Substitutions in a minibinder against a Ni,Fe-hydrogenase maturation factor

Target, a Ni,Fe-hydrogenase maturation factor from Archaeoglobaceae (possibly one domain of it): MVVVIGVGNLILGDDGFGIHVIEKMKEMDEFRGIKIVDAMTNSAFLLEAMDGEDKAIIVDAMDIGQEGVGVFRFNPNVEDFPSDVMLSMHDLHFKDVIAMARGVYRLPEEIVIVGVRPRRVELSMELSEECERHVDEVIEIVKRELGL

Starting binder, 94 residues: RNIKILLYILMFMLDVFFDDDDDDDDDIEEIKNKIYKLRKEIQNGDDDDPVWEKILDVYDELIDKVPEHVKDDEKKREEFKELKKLSRKVFRDD

Predicted structure:
């Protein structure tokens, strides 16, 4: 089973990128029947969404050290998440979230994280023009990861 | 009604205006638990009148507590003013 998970906060500008993506996907017929979860910025919501799934596709705004879209793929049961990549989780690094989750949750064998570098993080429900332009590109990447 | 946006506003207030020292406040812990339950109801598509009443009550309760927690932090007081402006826009779209 595969789950698509949006991470972020819709009222924080580009930090809401993952949420904007999954909300647009919910309006698209080609994603009917796909499990899509809004984890907000909460690590427990993220872990609950992944628990028992074979694959998780996480969409987020990340400081990835480069412009454009980044894709990171790993098996959390055999490897650690790179500590220099930060998800839009408020309270913990994703590596620490994964380390704490082992033995408590059944983590998927494949995690794919699709992200864009945020340009503007402020109280706003609007994406920057730069992040907005990547929405459709990210949706196509997610579509490919779903085998659609 | 943008009930999900109001949930994001609640999470923002908890994350920005209340720190780890506030976790000892039983009222704040109860509010956190209410928000967690509301998130599950809202993500299951519940947007009926009782769910709206619950989230508005939690919003009002949390709004009333913020001034004491930010009184000595000018940056957080400014963020609170901006958050209230955003909240008014959300309520007007109802």

The site consisted largely of target loops: Gly8 to Leu12, Ala39 to Asn42, His90, and Leu123 to Met125. A strand contributed Asp38, and helices contributed Ile19, Glu23, Lys26, Phe45 and Glu48. The binder met it with helix 1 (positions 4 to 12), helix 3 (36, 39 and 43) and helix 5 (83 and 86). All structures and outcomes here were computed, and none was measured. Each design was built from and compared with the reference, the best binder up to that point.

For the starting binder, Y8F/E79Q/E82L/L86V was predicted to hinder binding. Binder Tyr8 had packed against target Asn9, Leu10, Ile19 and Met40 and hydrogen-bonded to Asp38, while binder Leu86 lay on target Ile11. The variant could not be placed reliably. Phenylalanine lacks the hydroxyl for that bond, but the helix 5 substitutions may also have mattered.

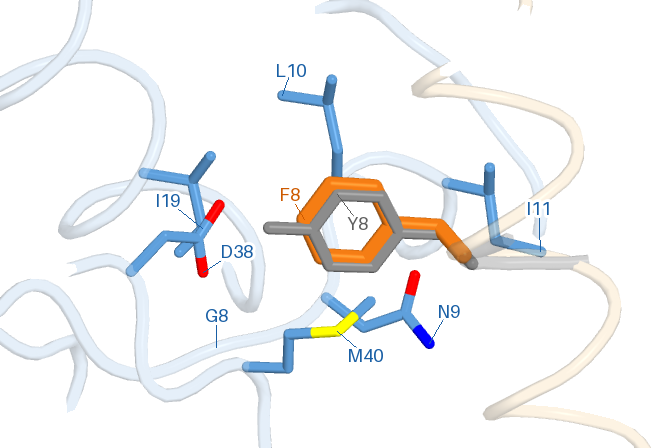
Y8F near target Asn9, Leu10, Asp38 and Met40, with the old side chain gray, the new one orange and target residues blue. Here and below, any dashes link polar atoms that lie close in one sampled model; the description keeps to bonds found in a majority of the models.

With Y8Q/Y36W, the modelled binding was looser. Binder Gln8 hydrogen-bonded to the target's Gly8 backbone and touched Asn9, but gave up the rest of the tyrosine's contacts. Binder Trp36 left target Phe45, and binder Arg39 and Gln43 lost their bonds to the Asp38 backbone. Either substitution could have been responsible.

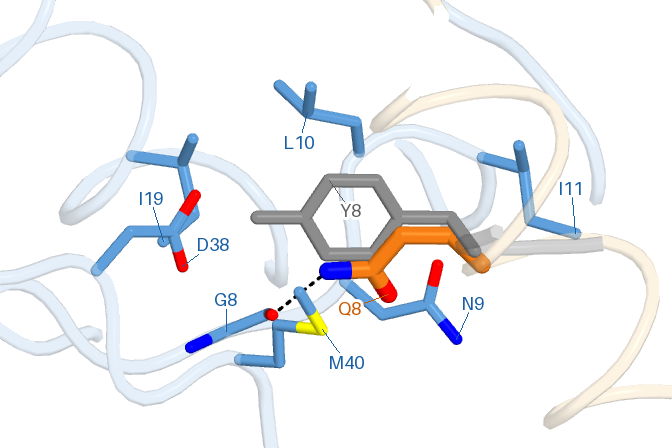
Y8Q beside target Gly8, Asn9, Asp38 and Met40.

Following F12N/Q43R, the binder was expected to bind more weakly, and its position became uncertain. Binder Phe12 had covered target Ile11, Leu12 and Leu123, a hydrophobic patch that a small polar asparagine probably suits poorly. Replacing binder Gln43 also put its bond to the target's Asp38 backbone at risk.

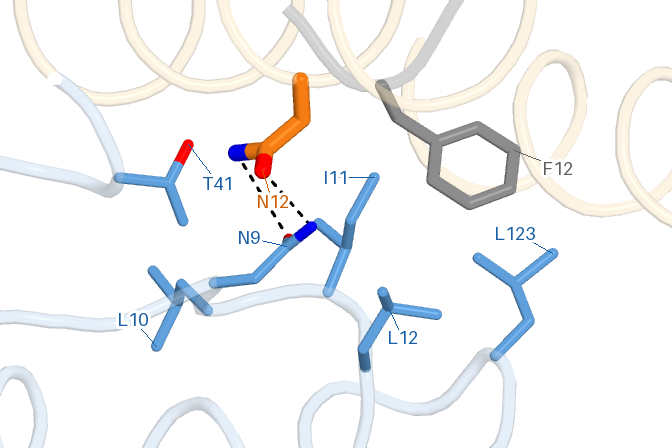
F12N beside target Ile11, Leu12 and Leu123.

Y8E/E79R/L83I/L86R was predicted to hinder binding severely. No dependable pose emerged. The design put a carboxylate at binder position 8, formerly a partner of target Asp38, and a charge at position 86, which had rested on target Ile11. Both were plausible liabilities, though neither was isolated.

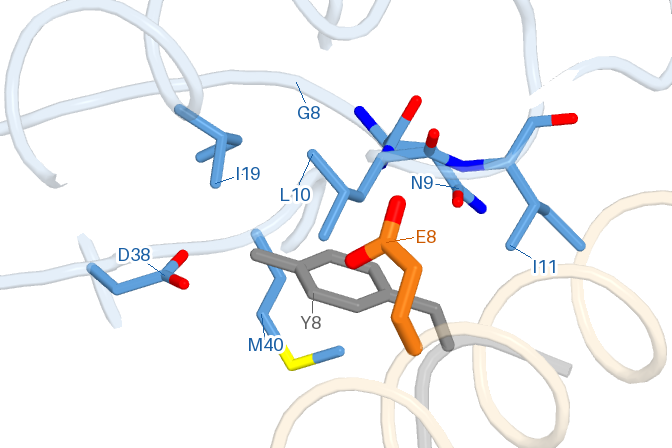
Y8E, with the variant laid onto the earlier design's pose, near target Leu10, Ile19, Asp38 and Met40.

With R39Y/K81E, the modelled binding was tighter. Like the arginine, binder Tyr39 bonded to the target's Asp38 backbone and packed on Phe45, but its ring also reached Met40. Binder Lys40 gained a salt bridge to target Glu48. Position 81 had no lasting target contact before or after, which pointed to the tyrosine without proving it responsible. This design became the reference.

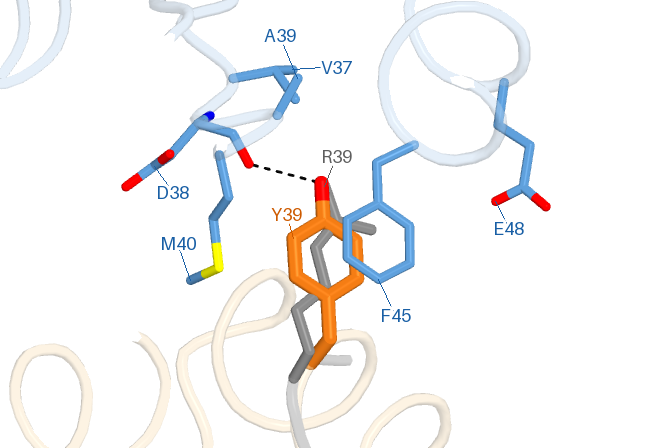
R39Y among target Asp38, Met40, Phe45 and Glu48.

Following E79W/L83F, the binder was expected to bind more weakly. Both helix 5 positions had only grazed the target. Binder Trp79 found no stable partner, and Phe83 merely brushed target Leu123. Binder Asp15 gained contact with target His90, but binder Ile9 and Leu86 came off target Ile11, suggesting that the added bulk disturbed nearby packing.

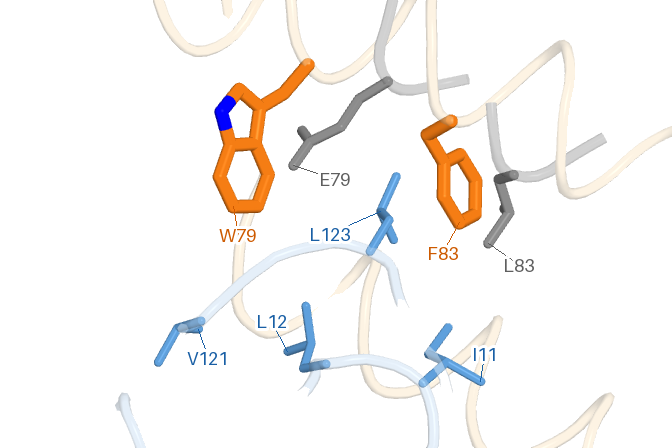
L83F and E79W near target Ile11, Val121 and Leu123.

For this binder, I5P/Y8I was predicted to hinder binding greatly. Binder Ile5 had packed on target Leu10 and Met125, and the variant had no trustworthy placement. Proline tends to disrupt a helix, and isoleucine offers neither the ring nor the hydrogen bond of binder Tyr8, so both may have contributed.

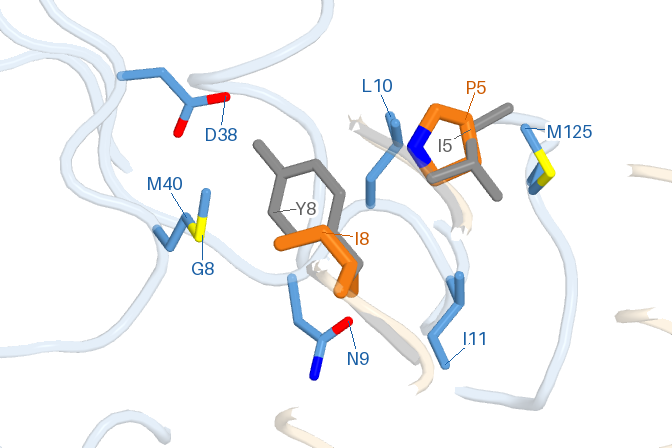
Y8I and I5P near target Leu10, Asp38, Met40 and Met125.

With Y36R, the modelled binding was about that of the reference. Binder Tyr36 had packed on target Phe45 and Glu48 and hydrogen-bonded to the latter, whereas arginine only skimmed Phe45. The contacts did not explain why this loss cost so little. The reference was retained.

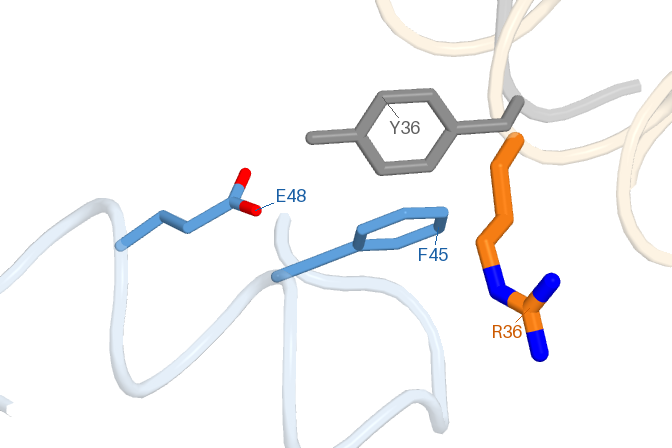
Y36R beside target Phe45 and Glu48.

Following Y8W, the binder was expected to bind far more weakly. This substitution alone left it without a reliable pose. Tryptophan is aromatic and can donate a hydrogen bond, but its double ring was probably too large for the space between target Asn9, Leu10, Ile19 and Met40.

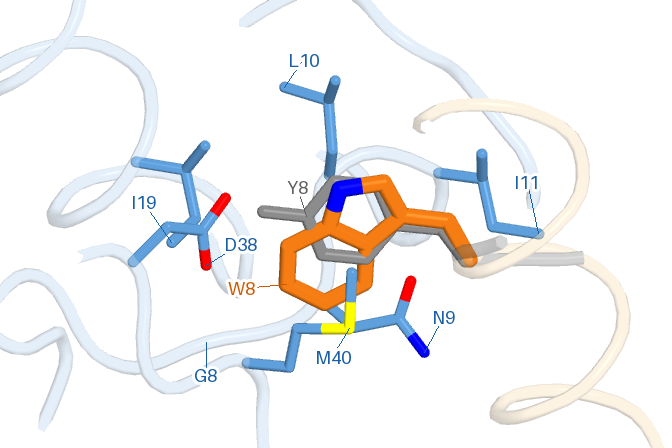
Y8W among target Asn9, Leu10, Ile19, Asp38 and Met40.

Y8H was predicted to help binding. Binder His8 kept the tyrosine's packing and its hydrogen bond to target Asp38, and added a bond to the Leu10 backbone. That apparently outweighed losing the salt bridge from binder Lys4 to target Asp38 and the bond from binder Tyr36 to target Glu48. A compact ring with two nitrogens seemed to offer packing and polar contacts in a combination the other residues tried there could not match. This design became the reference.

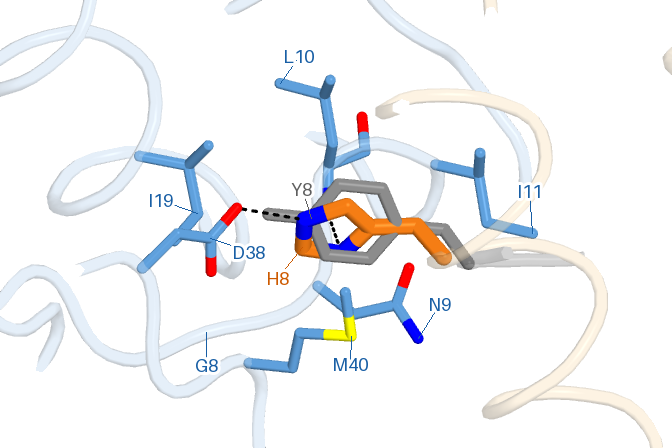
Y8H among target Asn9, Leu10, Ile19, Asp38 and Met40.

With M11F/D15E/K40Y/E79T, the modelled binding was tighter. Binder Phe11 kept the methionine's contact with target Met40 and exchanged Asn42 for Phe45. The longer Glu15 kept a hydrogen bond to target Thr41 and also bonded to and packed on His90. Binder Tyr40 replaced the salt bridge to target Glu48 with a hydrogen bond and packing, while position 79 stayed marginal. Elsewhere, binder Tyr36 bonded to target Asn42 and binder Leu86 reached target Met125. No substitution could be credited alone, and all four passed into the new reference.

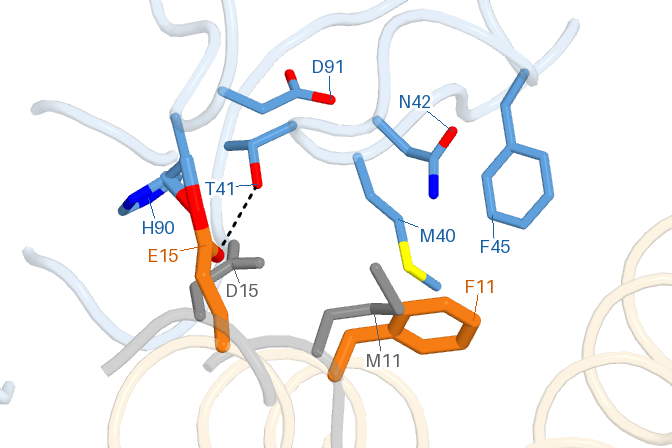
M11F and D15E near target Met40, Thr41, Phe45 and His90.

Following F12L/E15T/Y36W/Q43R, the binder was expected to bind much more weakly. Binder Leu12 held target Ile11 and Leu12 but missed Leu123, and the short Thr15 lost both Thr41 and His90. Binder Trp36 packed on target Asn42 and Phe45 without the tyrosine's hydrogen bond, and Arg43 lay on Val37 instead of bonding to the Asp38 backbone. Losses on both helices probably added up.

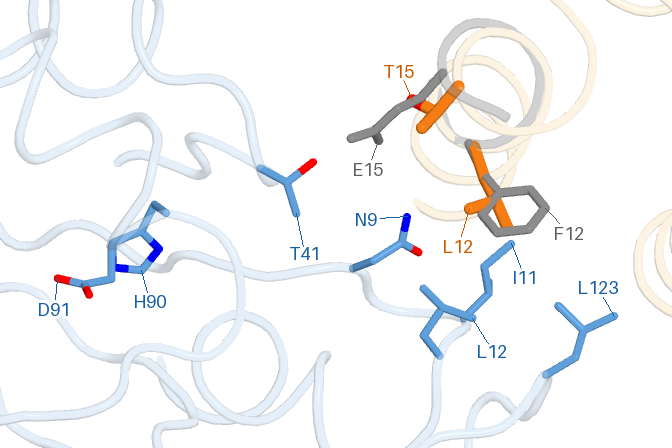
F12L and E15T near target Ile11, Leu12, Thr41, His90 and Leu123.

For this binder, K4E/Y39Q/Q43M/L86G was predicted to hinder binding severely. Reversing the charge of binder Lys4 removed its salt bridges to target Glu23 and Asp38, although it also ended a like-charge approach to Lys26. Binder Gln39 and Met43 found other contacts, including new hydrogen bonds from Gln39, but neither bonded to the target's Asp38 backbone. Binder Gly86 gave up the leucine's packing on target Ile11, Leu123, Ser124 and Met125. The cost could not be apportioned.

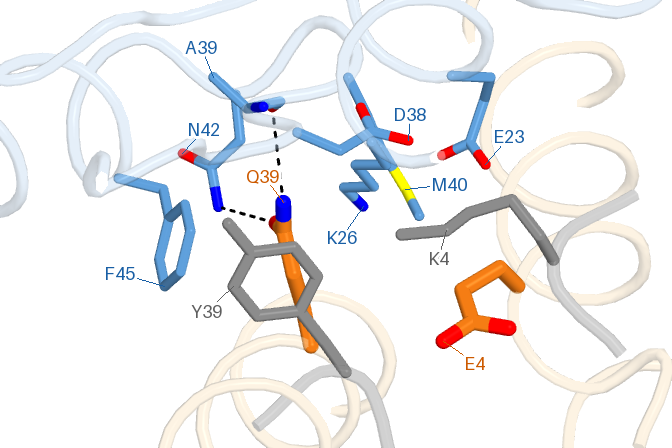
Y39Q and K4E near target Glu23, Lys26, Asp38, Asn42 and Phe45.

With F11L/E15R/Y40H/Q43E, the modelled binding was looser. Binder Arg15 stayed against target His90 and formed a salt bridge to Asp91, but lost the glutamate's hydrogen bonds. Binder His40 preserved the contacts with target Glu48. However, Leu11 no longer reached target Phase-neighbouring Phe45, and Glu43 lost the bond to the Asp38 backbone. The new salt bridge apparently did not make up the difference.

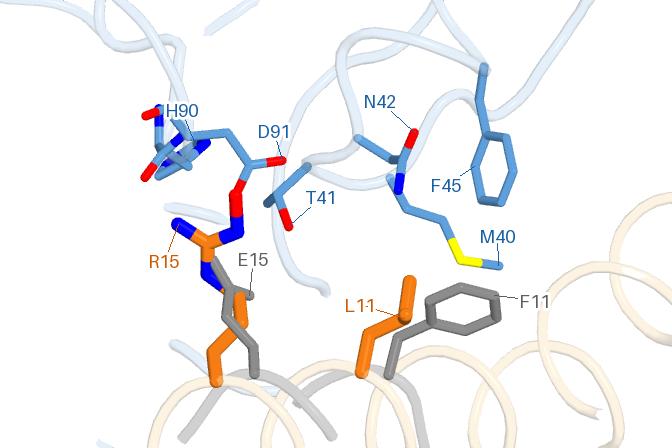
E15R and F11L near target Met40, Phe45, His90 and Asp91.

Following F12Y, the binder was expected to bind about as strongly as before. Tyrosine covered target Ile11, Leu12 and Leu123 as phenylalanine had, so the hydroxyl seemed tolerated. Binder Glu15 lost its contacts with target His90, suggesting that these were not essential. The reference kept Phe12.

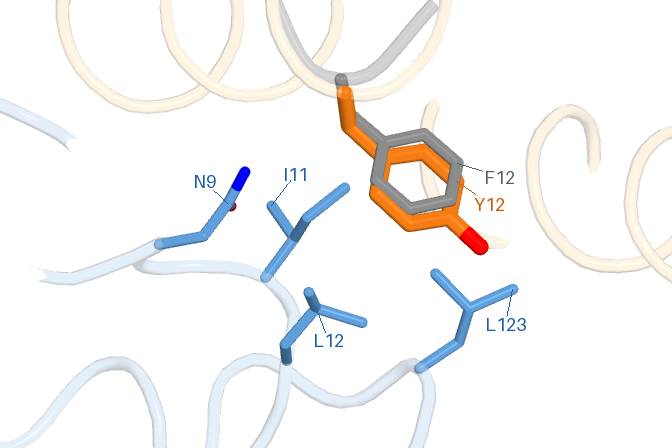
F12Y beside target Ile11, Leu12 and Leu123.

Y36E/T79G/L86M/V90M was predicted to hinder binding. The methionines at binder positions 86 and 90 kept their predecessors' partners, and position 79 remained peripheral. Binder Glu36 lost the bond to target Asn42 and hardly met Phase-neighbouring Phe45. Binder Phe12 also came off target Leu123, and Glu15 off His90. Because arginine had been tolerated at position 36 in an earlier reference, losing that ring might not have been the whole explanation.

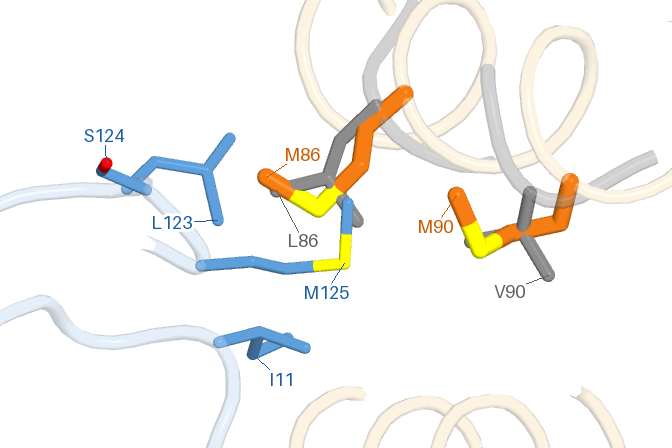
L86M and V90M near target Ile11, Leu123, Ser124 and Met125.

With Y36N/Y39F, the modelled binding was far looser. Binder Asn36 kept the bond to target Asn42 but left Phe45. Binder Phe39 packed broadly yet, lacking a hydroxyl, made no bond to the target's Asp38 backbone. Binder His8 also lost its bond to Asp38, and Phe11 its contact with Phe45. Extra packing seemed a poor exchange for the polar contacts around Asp38, though the two substitutions were not separated.

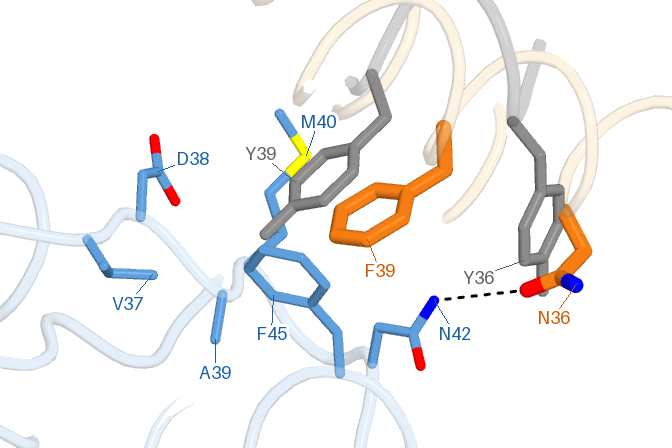
Y39F and Y36N near target Asp38, Met40, Asn42 and Phe45.

The best design overall was the reference carrying Y8H/M11F/D15E/R39Y/K40Y/E79T/K81E. It was predicted to bind far better than the starting binder, with a confidently modelled interface.

Final binder: RNIKILLHILFFMLEVFFDDDDDDDDDIEEIKNKIYKLYYEIQNGDDDDPVWEKILDVYDELIDKVPEHVKDDEKKRETFEELKKLSRKVFRDD

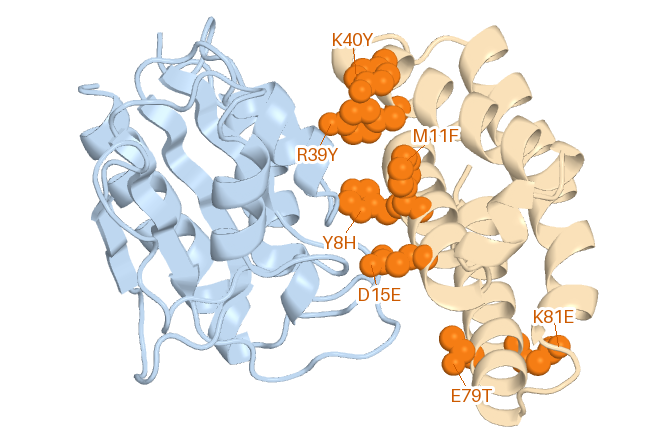
The final complex, with the target pale blue, the binder pale orange and side chains that differ from the start as orange spheres.

The predictions favored hydrogen bonding around target Asp38, surrounded by hydrophobic packing. The clearest preference was at binder position 8, where histidine outperformed tyrosine and the bulkier tryptophan fared much worse. The favored design also engaged Asp38 through binder Lys4, which paired with Glu23 as well, and through Tyr39 and Gln43, which bonded to its backbone.

Around that center, the predictions favored binder Phe11 and Tyr39 over target Met40 and Phe45, and phenylalanine or tyrosine at position 12 over Ile11, Leu12 and Leu123. Aliphatic binder residues at 5, 7, 9, 86 and 90 completed the packing on target Ile11, Met40 and Met125. Binder Glu15, Tyr36 and Tyr40 supplied hydrogen bonds to target Thr41, Asn42 and Glu48, respectively, although position 36 had accepted arginine.

On evidence mostly from combined substitutions, the predictions disfavored acids at binder positions 4, 8 and 43, proline in helix 1, smaller residues at 12, loss of the hydroxyl at 39, bulky rings at 79 and 83, and glycine or a charge at 86.